# A nanobody against a Listeria DUF3850 protein

The starting design is a nanobody (VHH) that meets its target, a DUF3850 domain-containing protein from Listeria, with all three CDR loops and part of its framework.

Target sequence: MCVIRAIHELKTEQAYFSEVWDGKKRFEIRKDDRNFAVDDTLVLREIQHHHYTGNCVLAKITYMTDFMQREGYKVLGIEIIANYSGLHEEYMELVKAIHGGGWRRSVQKEERRTTGNKRQQRRLFPRD

Starting nanobody: QVQLVESGGGLVQPGGSLRLSCAASGFTVENAIMAWFRQAPGKEREGVSWLIGPDGFTTYVDSVKDRFTISRHNANNTVYLQMNMLKPEDTAIYYCAAVDLLEVEEDNYGFQYWGQGTQVTVSS

Co-folded model of the target and the binder:
Amino acid sequence: MCVIRAIHELKTEQAYFSEVWDGKKRFEIRKDDRNFAVDDTLVLREIQHHHYTGNCVLAKITYMTDFMQREGYKVLGIEIIANYSGLHEEYMELVKAIHGGGWRRSVQKEERRTTGNKRQQRRLFPRD
Amino acid sequence: QVQLVESGGGLVQPGGSLRLSCAASGFTVENAIMAWFRQAPGKEREGVSWLIGPDGFTTYVDSVKDRFTISRHNANNTVYLQMNMLKPEDTAIYYCAAVDLLEVEEDNYGFQYWGQGTQVTVSS
């Protein structure tokens, strides 16, 4: 069975980002304005002084509840997939494509336009 | 006034077991994310186990998976860490930590409350 999993990009302030990066924080509390679901992937992008630093953490949502939360907010339990540093914006799309593509099970990825739409036409190759 | 008080640490031989307790006051453990951390001499504090939500979802750092079990007893407002098959590398000060979900805001959701720690020493 082919299961579509969404990828959600979220900004994370440096102080909380470092705790997730180090594996100390295994949760996120976020307004659900993008329809989070268990097994979806989060791309947590570090920001400092309103700018992306080029660091990100990819995490899988393993648990979700709205218990004791304001309307529209979720507590997301997460499992860290990978940490990336030094990424330019164009390499961010490649990172998302690599980890998003992993769930396609090589089934007709060309037909799915798995990068979501026409915007993911160019291949990005992250290196120094 | 929020307070977390750990107990149950001690000296144990490799392969032994200990159960740590974290008694909470000033908030309800059912309404919180509860966690255990540890800090070995000369090392940074690391997360060990987390318990999230009213249905008690749990996760563990890989090095303790299948050996440690976090649990919650709502009636006495206490969280436990059952530690089995202890190894010398488990030697550390163990800390209980909490995020009270009633107090969380979008911009500030790190662990708010910490206990004083309890020493666990595993040696022959």
């Amino acid at each position: 069975m082919c299961v579509i999993r969404a990828i959600h990009e979220l900004k994370t302030e440096q102080a909380y980002f470092s705790e997730v990066w180090d594996g100390k924080k295994r949760f996120e509390i976020r307004k659900d304005d993008r329809n989070f679901a268990v097994d979806d992937t989060l791309v947590l992008r570090e920001i400092q002084h309103h700018h992306y630093t080029g660091n990100c953490v990819l995490a899988k949502i393993t648990y979700m509840t709205d218990f004791m939360q304001r309307e529209g907010y979720k507590v997301l339990g997460i499992e860290i997939i990978a940490n990336y540093s030094g990424l330019h914006e164009e390499y961010m799309e490649l990172v998302k494509a690599i980890h998003g593509g992993g769930w396609r099970r090589s089934v007709q990825k060309e037909e799915r336009r798995t990068t979501g739409n026409k915007r993911q036409q160019r291949r990005l190759f992250p290196r120094d | 006034q929020v307070q977390l008080v750990e107990s149950g640490g001690g000296l144990v031989q490799p392969g032994g077991s200990l159960r740590l307790s974290c008694a909470a006051s000033g908030f309800t453990v059912e309404n919180a994310i509860m966690a255990w951390f540890r800090q070995a001499p000369g090392k940074e504090r690391e997360g060990v186990s987390w318990l999230i939500g009213p249905d008690g979802f749990t996760t563990y750092v890989d090095s303790v998976k299948d050996r440690f079990t976090i649990s919650r007893h709502n009636a006495n407002n206490t969280v436990y860490l059952q530690m089995n098959m202890l190894k010398p590398e488990d030697t550390a000060i163990y800390y209980c930590a909490a995020v009270d979900l009633l107090e969380v805001e979008e911009d500030n959701y790190g662990f708010q409350y910490w206990g004083q720690g309890t020493q666990v020493t595993v040696s022959s």

Every structure and binding outcome described here is computed rather than measured. Residues are numbered sequentially along each chain, without an antibody numbering scheme.

The binder's I33, V99, Y109 and F111 gather around F27, on a target strand. Nearby, the binder's W50 lies against target loop residues K24 and R26, while more of CDR2 covers the target's T62, Y63 and F67. CDR3 reaches the target's Y16, I29, M68 and Y73.

Each candidate is built on, and compared with, the best design so far, called the template.

## CDR3 beside target F27 and Y16

The mutation F111->Y is predicted to improve binding. In the starting design, this CDR3 phenylalanine rests against target F27. Tyrosine keeps that contact and adds a hydrogen bond to the backbone of target K24. The likely benefit is that its hydroxyl finds a polar partner while the ring stays in place. This candidate becomes the template.

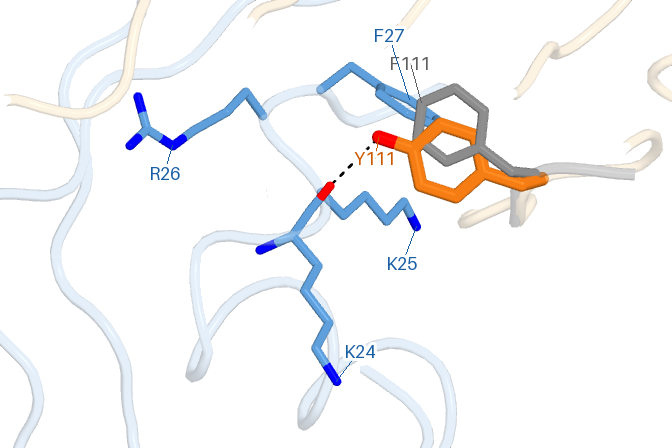
F111->Y, with the old side chain in gray, the new one in orange, and target K24, K25, R26 and F27 in blue. These views use one predicted model apiece and draw its polar contacts as dashes; the description keeps to bonds found in a majority of the models.

With N108->F, predicted affinity is lower. The template's N108, in CDR3, sits against Y16 on a target helix, whereas phenylalanine only grazes it. The binder's D107 and Y109 pick up contacts with Y16, but D107 leaves target R30, and the backbone of binder E105 loses its hydrogen bond to target R70. Placing one aromatic ring near another does not guarantee stacking.

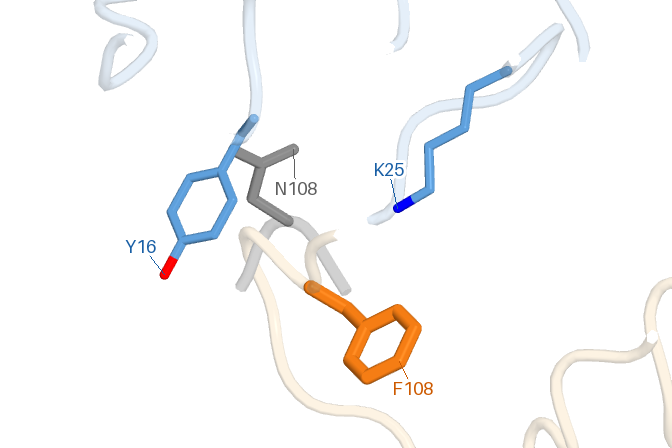
N108->F near target Y16 and K25, with the old binder superimposed on the new pose.

N108->K is also inferior by the score. Lysine finds no lasting partner on the target, and the same links to R30 and R70 disappear, although binder E106 now touches target Y73. Both replacements are larger than asparagine, so a compact side chain may suit this part of the loop better. N108 stays.

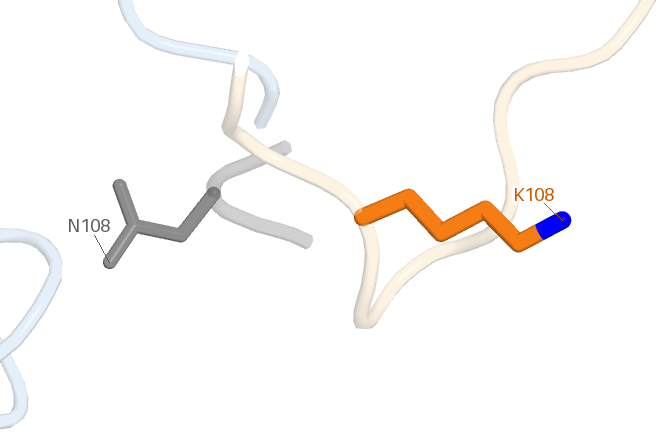
N108->K, with the old binder superimposed on the new pose and no target residue close enough to draw.

The neighboring mutation D107->H is predicted to impair binding. Aspartate lies against target R30, while histidine instead makes a backbone hydrogen bond to target Y16. The binder's E106 gains a hydrogen bond to target Y73 and its Y109 reaches Y16, but N108 and E105 lose their links to Y16 and R70. Removing a negative charge beside an arginine may contribute, although so much shifts that the cause is uncertain. The template keeps D107.

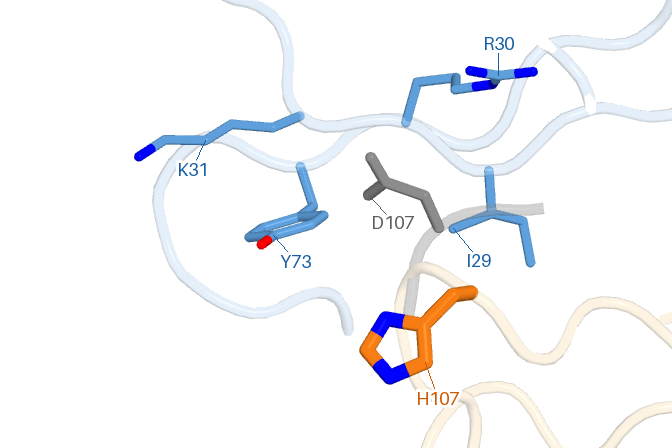
D107->H with target I29, R30, K31 and Y73.

## CDR2 and CDR1 at target R26 and F27

T59->S leaves predicted affinity about the same. This CDR2 threonine leans on target R26, and serine, which lacks its methyl group, forms a hydrogen bond with that arginine. One modest interaction seems to replace another, and the mutation is not carried forward.

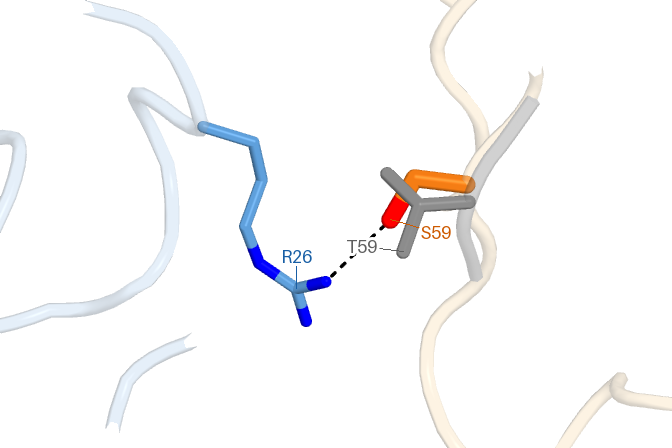
T59->S beside target R26.

The candidate with I33->K is predicted to bind far worse. The CDR1 isoleucine belongs to the nonpolar cluster around target F27. With lysine, the binder cannot be placed reliably, so there are no new contacts to read. A plausible explanation is the cost of taking a charged group out of water and setting it among hydrophobic side chains. I33 is retained.

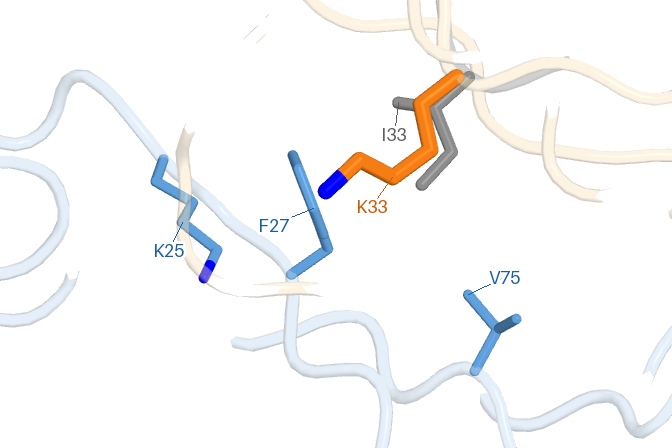
I33->K near target K25, F27 and V75, with the candidate overlaid on the template's pose.

## Around target Y63 and the K24 to R26 loop

F57->V is predicted to impair binding. The CDR2 phenylalanine spans target strand residues T62 and Y63, but the shorter valine reaches only Y63. In CDR3, E106 gains a hydrogen bond to target Y73, while the links to target R30 and R70 are lost. Reduced coverage of the strand is the most direct interpretation, and the template is unchanged.

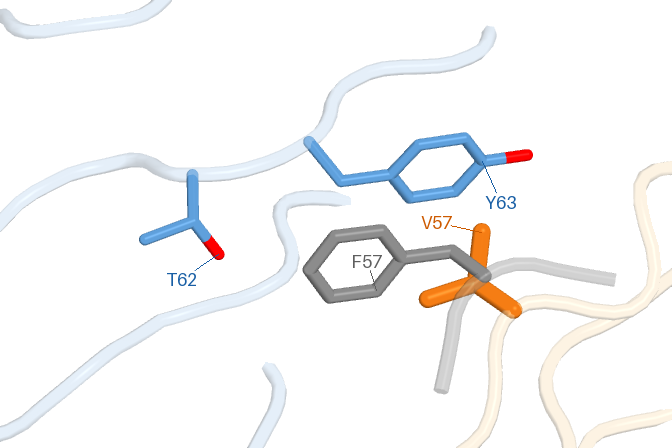
F57->V beside target T62 and Y63.

Predicted affinity is much lower with F57->S, which is also set aside. Where phenylalanine covers target T62 and Y63, the serine candidate yields no dependable model of the complex. Taken with valine, this suggests that the penalty grows as position 57 loses size and nonpolar surface.

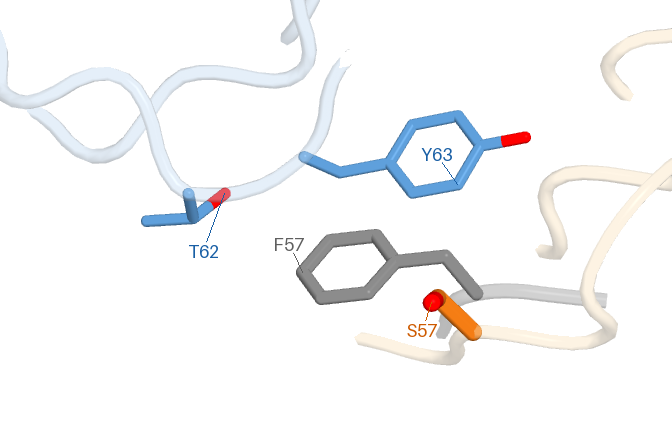
F57->S with target T62 and Y63.

T59->D is about level with the template by the score. Aspartate turns the threonine's simple contact with target R26 into a salt bridge. Elsewhere, binder Y109 trades its backbone hydrogen bond to target K25 for a hydrogen bond to target E28, and binder E105 releases target R70. A salt bridge need not bring a net gain, perhaps because both charges must shed water to form it. Threonine remains.

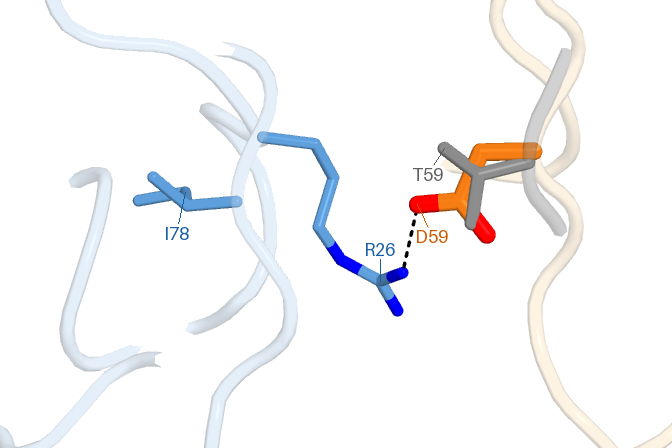
T59->D with target R26 and I78.

Y111->H is predicted to impair binding severely. The CDR3 tyrosine both touches target F27 and bonds to the K24 backbone, whereas histidine leaves the binder without a trustworthy placement. Histidine is smaller than either phenylalanine or tyrosine and has a more polar ring, so it probably serves the F27 cluster poorly. Y111 is kept.

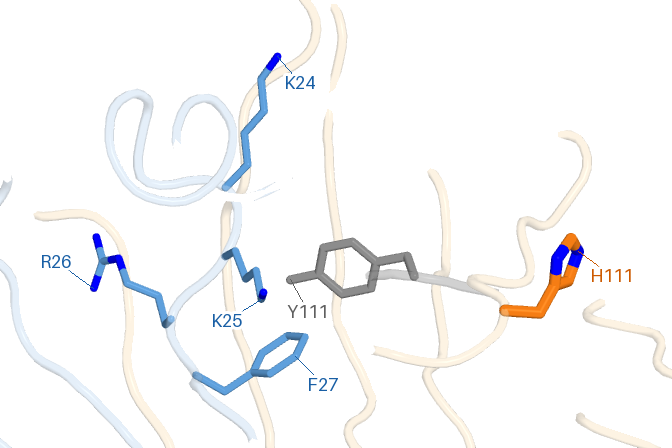
Y111->H near target K24, K25, R26 and F27, with the candidate overlaid on the template's pose.

The candidate with F57->Y is superior by the score. Tyrosine covers target T62 and Y63 as phenylalanine does, and adds a hydrogen bond to T62. This fits the whole series at position 57: the ring appears to supply coverage that valine and serine cannot, and a hydroxyl helps when that ring carries it.

CDR3 shifts too. The backbone of D107 bonds to target Y16, and Y109 gains contact with target K25 and a hydrogen bond to target E28. Meanwhile E105, D107 and N108 lose their respective contacts with target R70, R30 and Y16. Those losses also occur in inferior candidates, so they are poor explanations on their own. This candidate becomes the template.

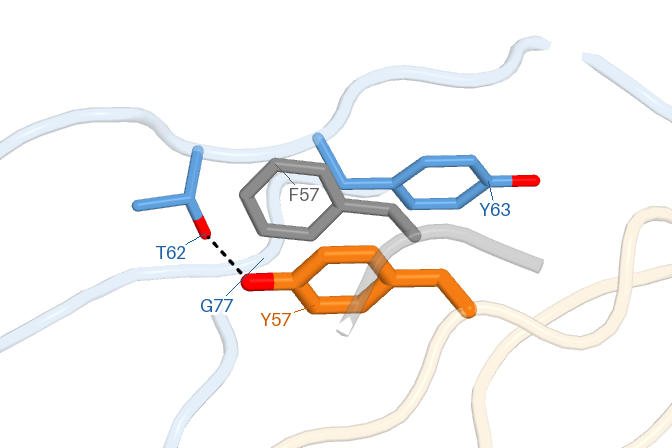
F57->Y with target T62, Y63 and G77.

## CDR3 between the target's Y16 helix and M68 loop

Predicted affinity is higher with L102->E + G110->T. At binder position 102, glutamate lies against target M68, as leucine does. At position 110, glycine hardly reaches target Y16, whereas threonine rests against it and forms a hydrogen bond with target E19. The binder's N31 and L101 also gain contact with M68, and N108 returns to Y16. Binder D107 loses its backbone bond to Y16, and Y109 no longer presses against target K25.

The threonine offers the more visible explanation, since it adds both surface and a polar group beside the helix. However, neither mutation is tested alone, so the credit belongs to the pair. Both enter the template.

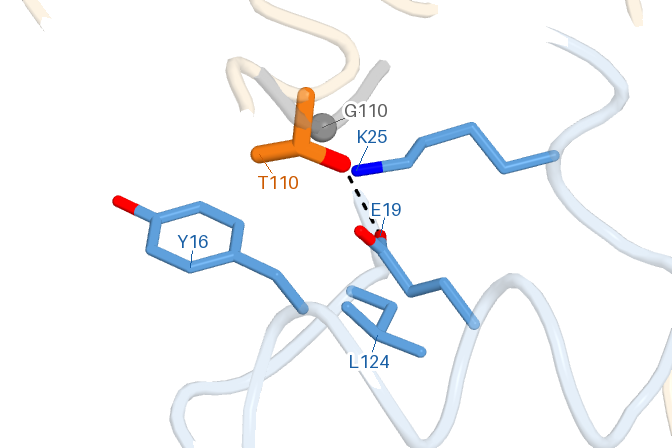
G110->T with target Y16, E19, K25 and L124.

E106->P makes no appreciable difference to predicted binding. In this template the glutamate has no consistent target partner, while proline nestles against target I29 and Y73. Binder E105 gains a salt bridge with target R70, W50 touches target F27, and the backbone of Y60 bonds to target R26, although L101 leaves target M68. The contacts look richer and do not explain the unchanged outcome. The proline is not adopted.

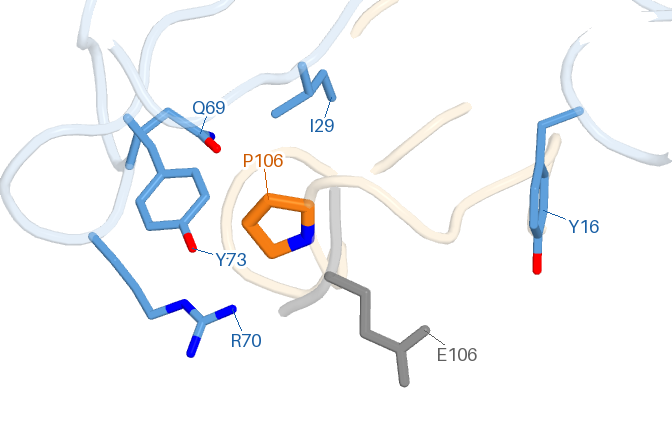
E106->P with target Y16, I29, Q69, R70 and Y73.

## Binder aromatics along target G23 to R26

W50->E is far inferior by the score. The CDR2 tryptophan lies across target K24 and R26, and with glutamate no reliable bound arrangement emerges. An acid might seem a natural partner for these basic residues, but lysine and arginine also have hydrocarbon stretches and interact favorably with aromatic faces. Charge apparently cannot replace the broad ring, and W50 stays.

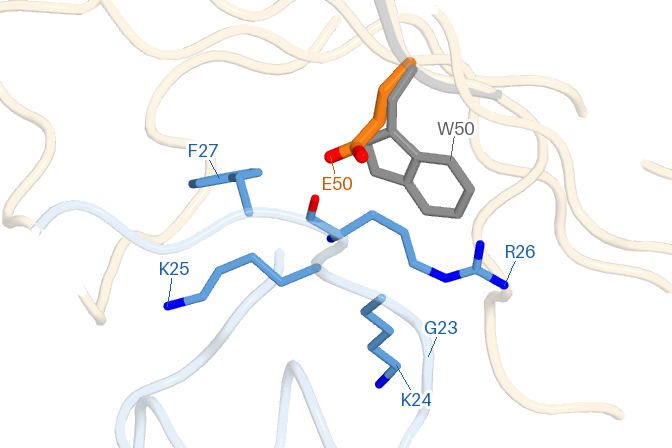
W50->E near target G23 through F27, with the candidate overlaid on the template's pose.

With Y109->F, the binder is predicted to bind about equally well. This CDR3 residue makes a backbone hydrogen bond to target K25 both before and after the mutation. That bond does not need the tyrosine hydroxyl, which seems dispensable in this template. Y109 is left in place.

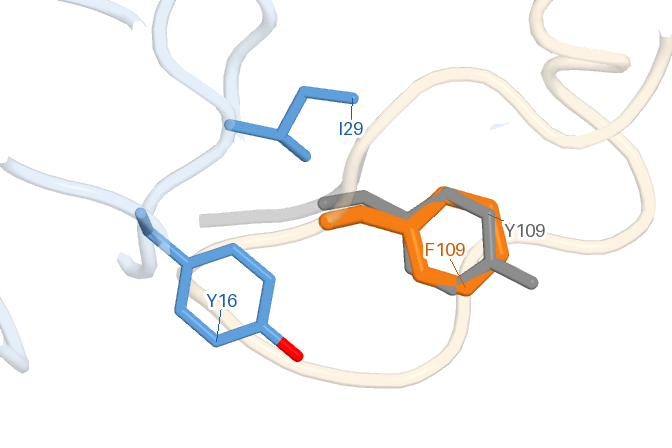
Y109->F with target Y16 and I29.

The candidate with W50->Y is predicted to bind much worse. Tyrosine keeps the contact with target R26 and gains a hydrogen bond to the backbone of target G23, but gives up K24. The binder's T59 and L101 also lose touch with target R26 and M68, respectively. Together with the glutamate result, this suggests that the site depends on tryptophan's large fused ring, for which a smaller aromatic is no substitute. The mutation is dropped.

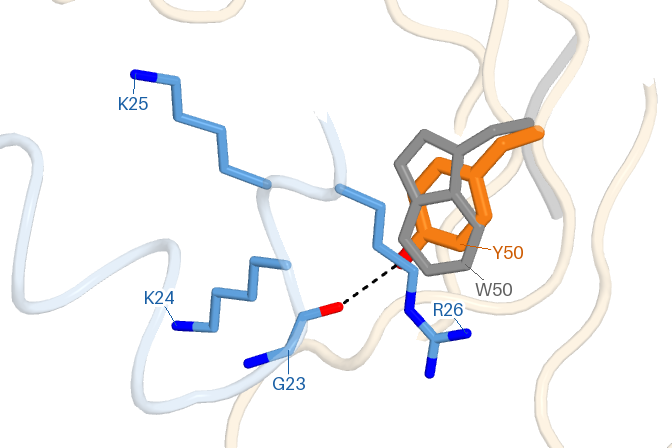
W50->Y with target G23, K24, K25 and R26.

## The interface as a whole

The best design carries F57->Y + L102->E + G110->T + F111->Y. It is predicted to bind far better than the starting nanobody, with moderate confidence in the modelled interface.

Final nanobody: QVQLVESGGGLVQPGGSLRLSCAASGFTVENAIMAWFRQAPGKEREGVSWLIGPDGYTTYVDSVKDRFTISRHNANNTVYLQMNMLKPEDTAIYYCAAVDLEEVEEDNYTYQYWGQGTQVTVSS

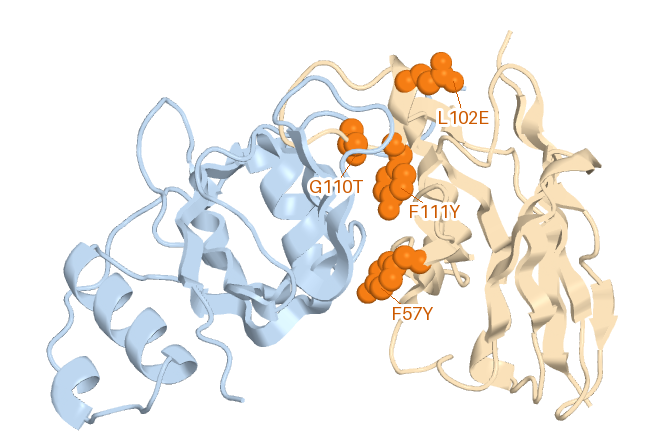
The final complex, with the target in pale blue, the binder in pale orange, and side chains that differ from the start as orange spheres.

The predictions favor a binder that surrounds target F27 with nonpolar surface, here from I33, V99 and the ring at position 111, and lays W50 across target K24 and R26. At binder positions 57 and 111 they favor tyrosine, which preserves the ring contacts while adding hydrogen bonds to target T62 and the K24 backbone. In CDR3, they prefer the compact, polar D107 and N108 to the larger replacements tried. They also favor E102 and T110 as a pair, facing target M68 and the helix bearing Y16 and E19.

Binder positions 59, 106 and 109 tolerate the substitutions tried, with no predicted gain. The changes to avoid, on this computed evidence, are a lysine at 33, a smaller side chain at 50 or 57, and a histidine at 111. On this target, a new hydrogen bond is most promising when the existing aromatic coverage stays intact.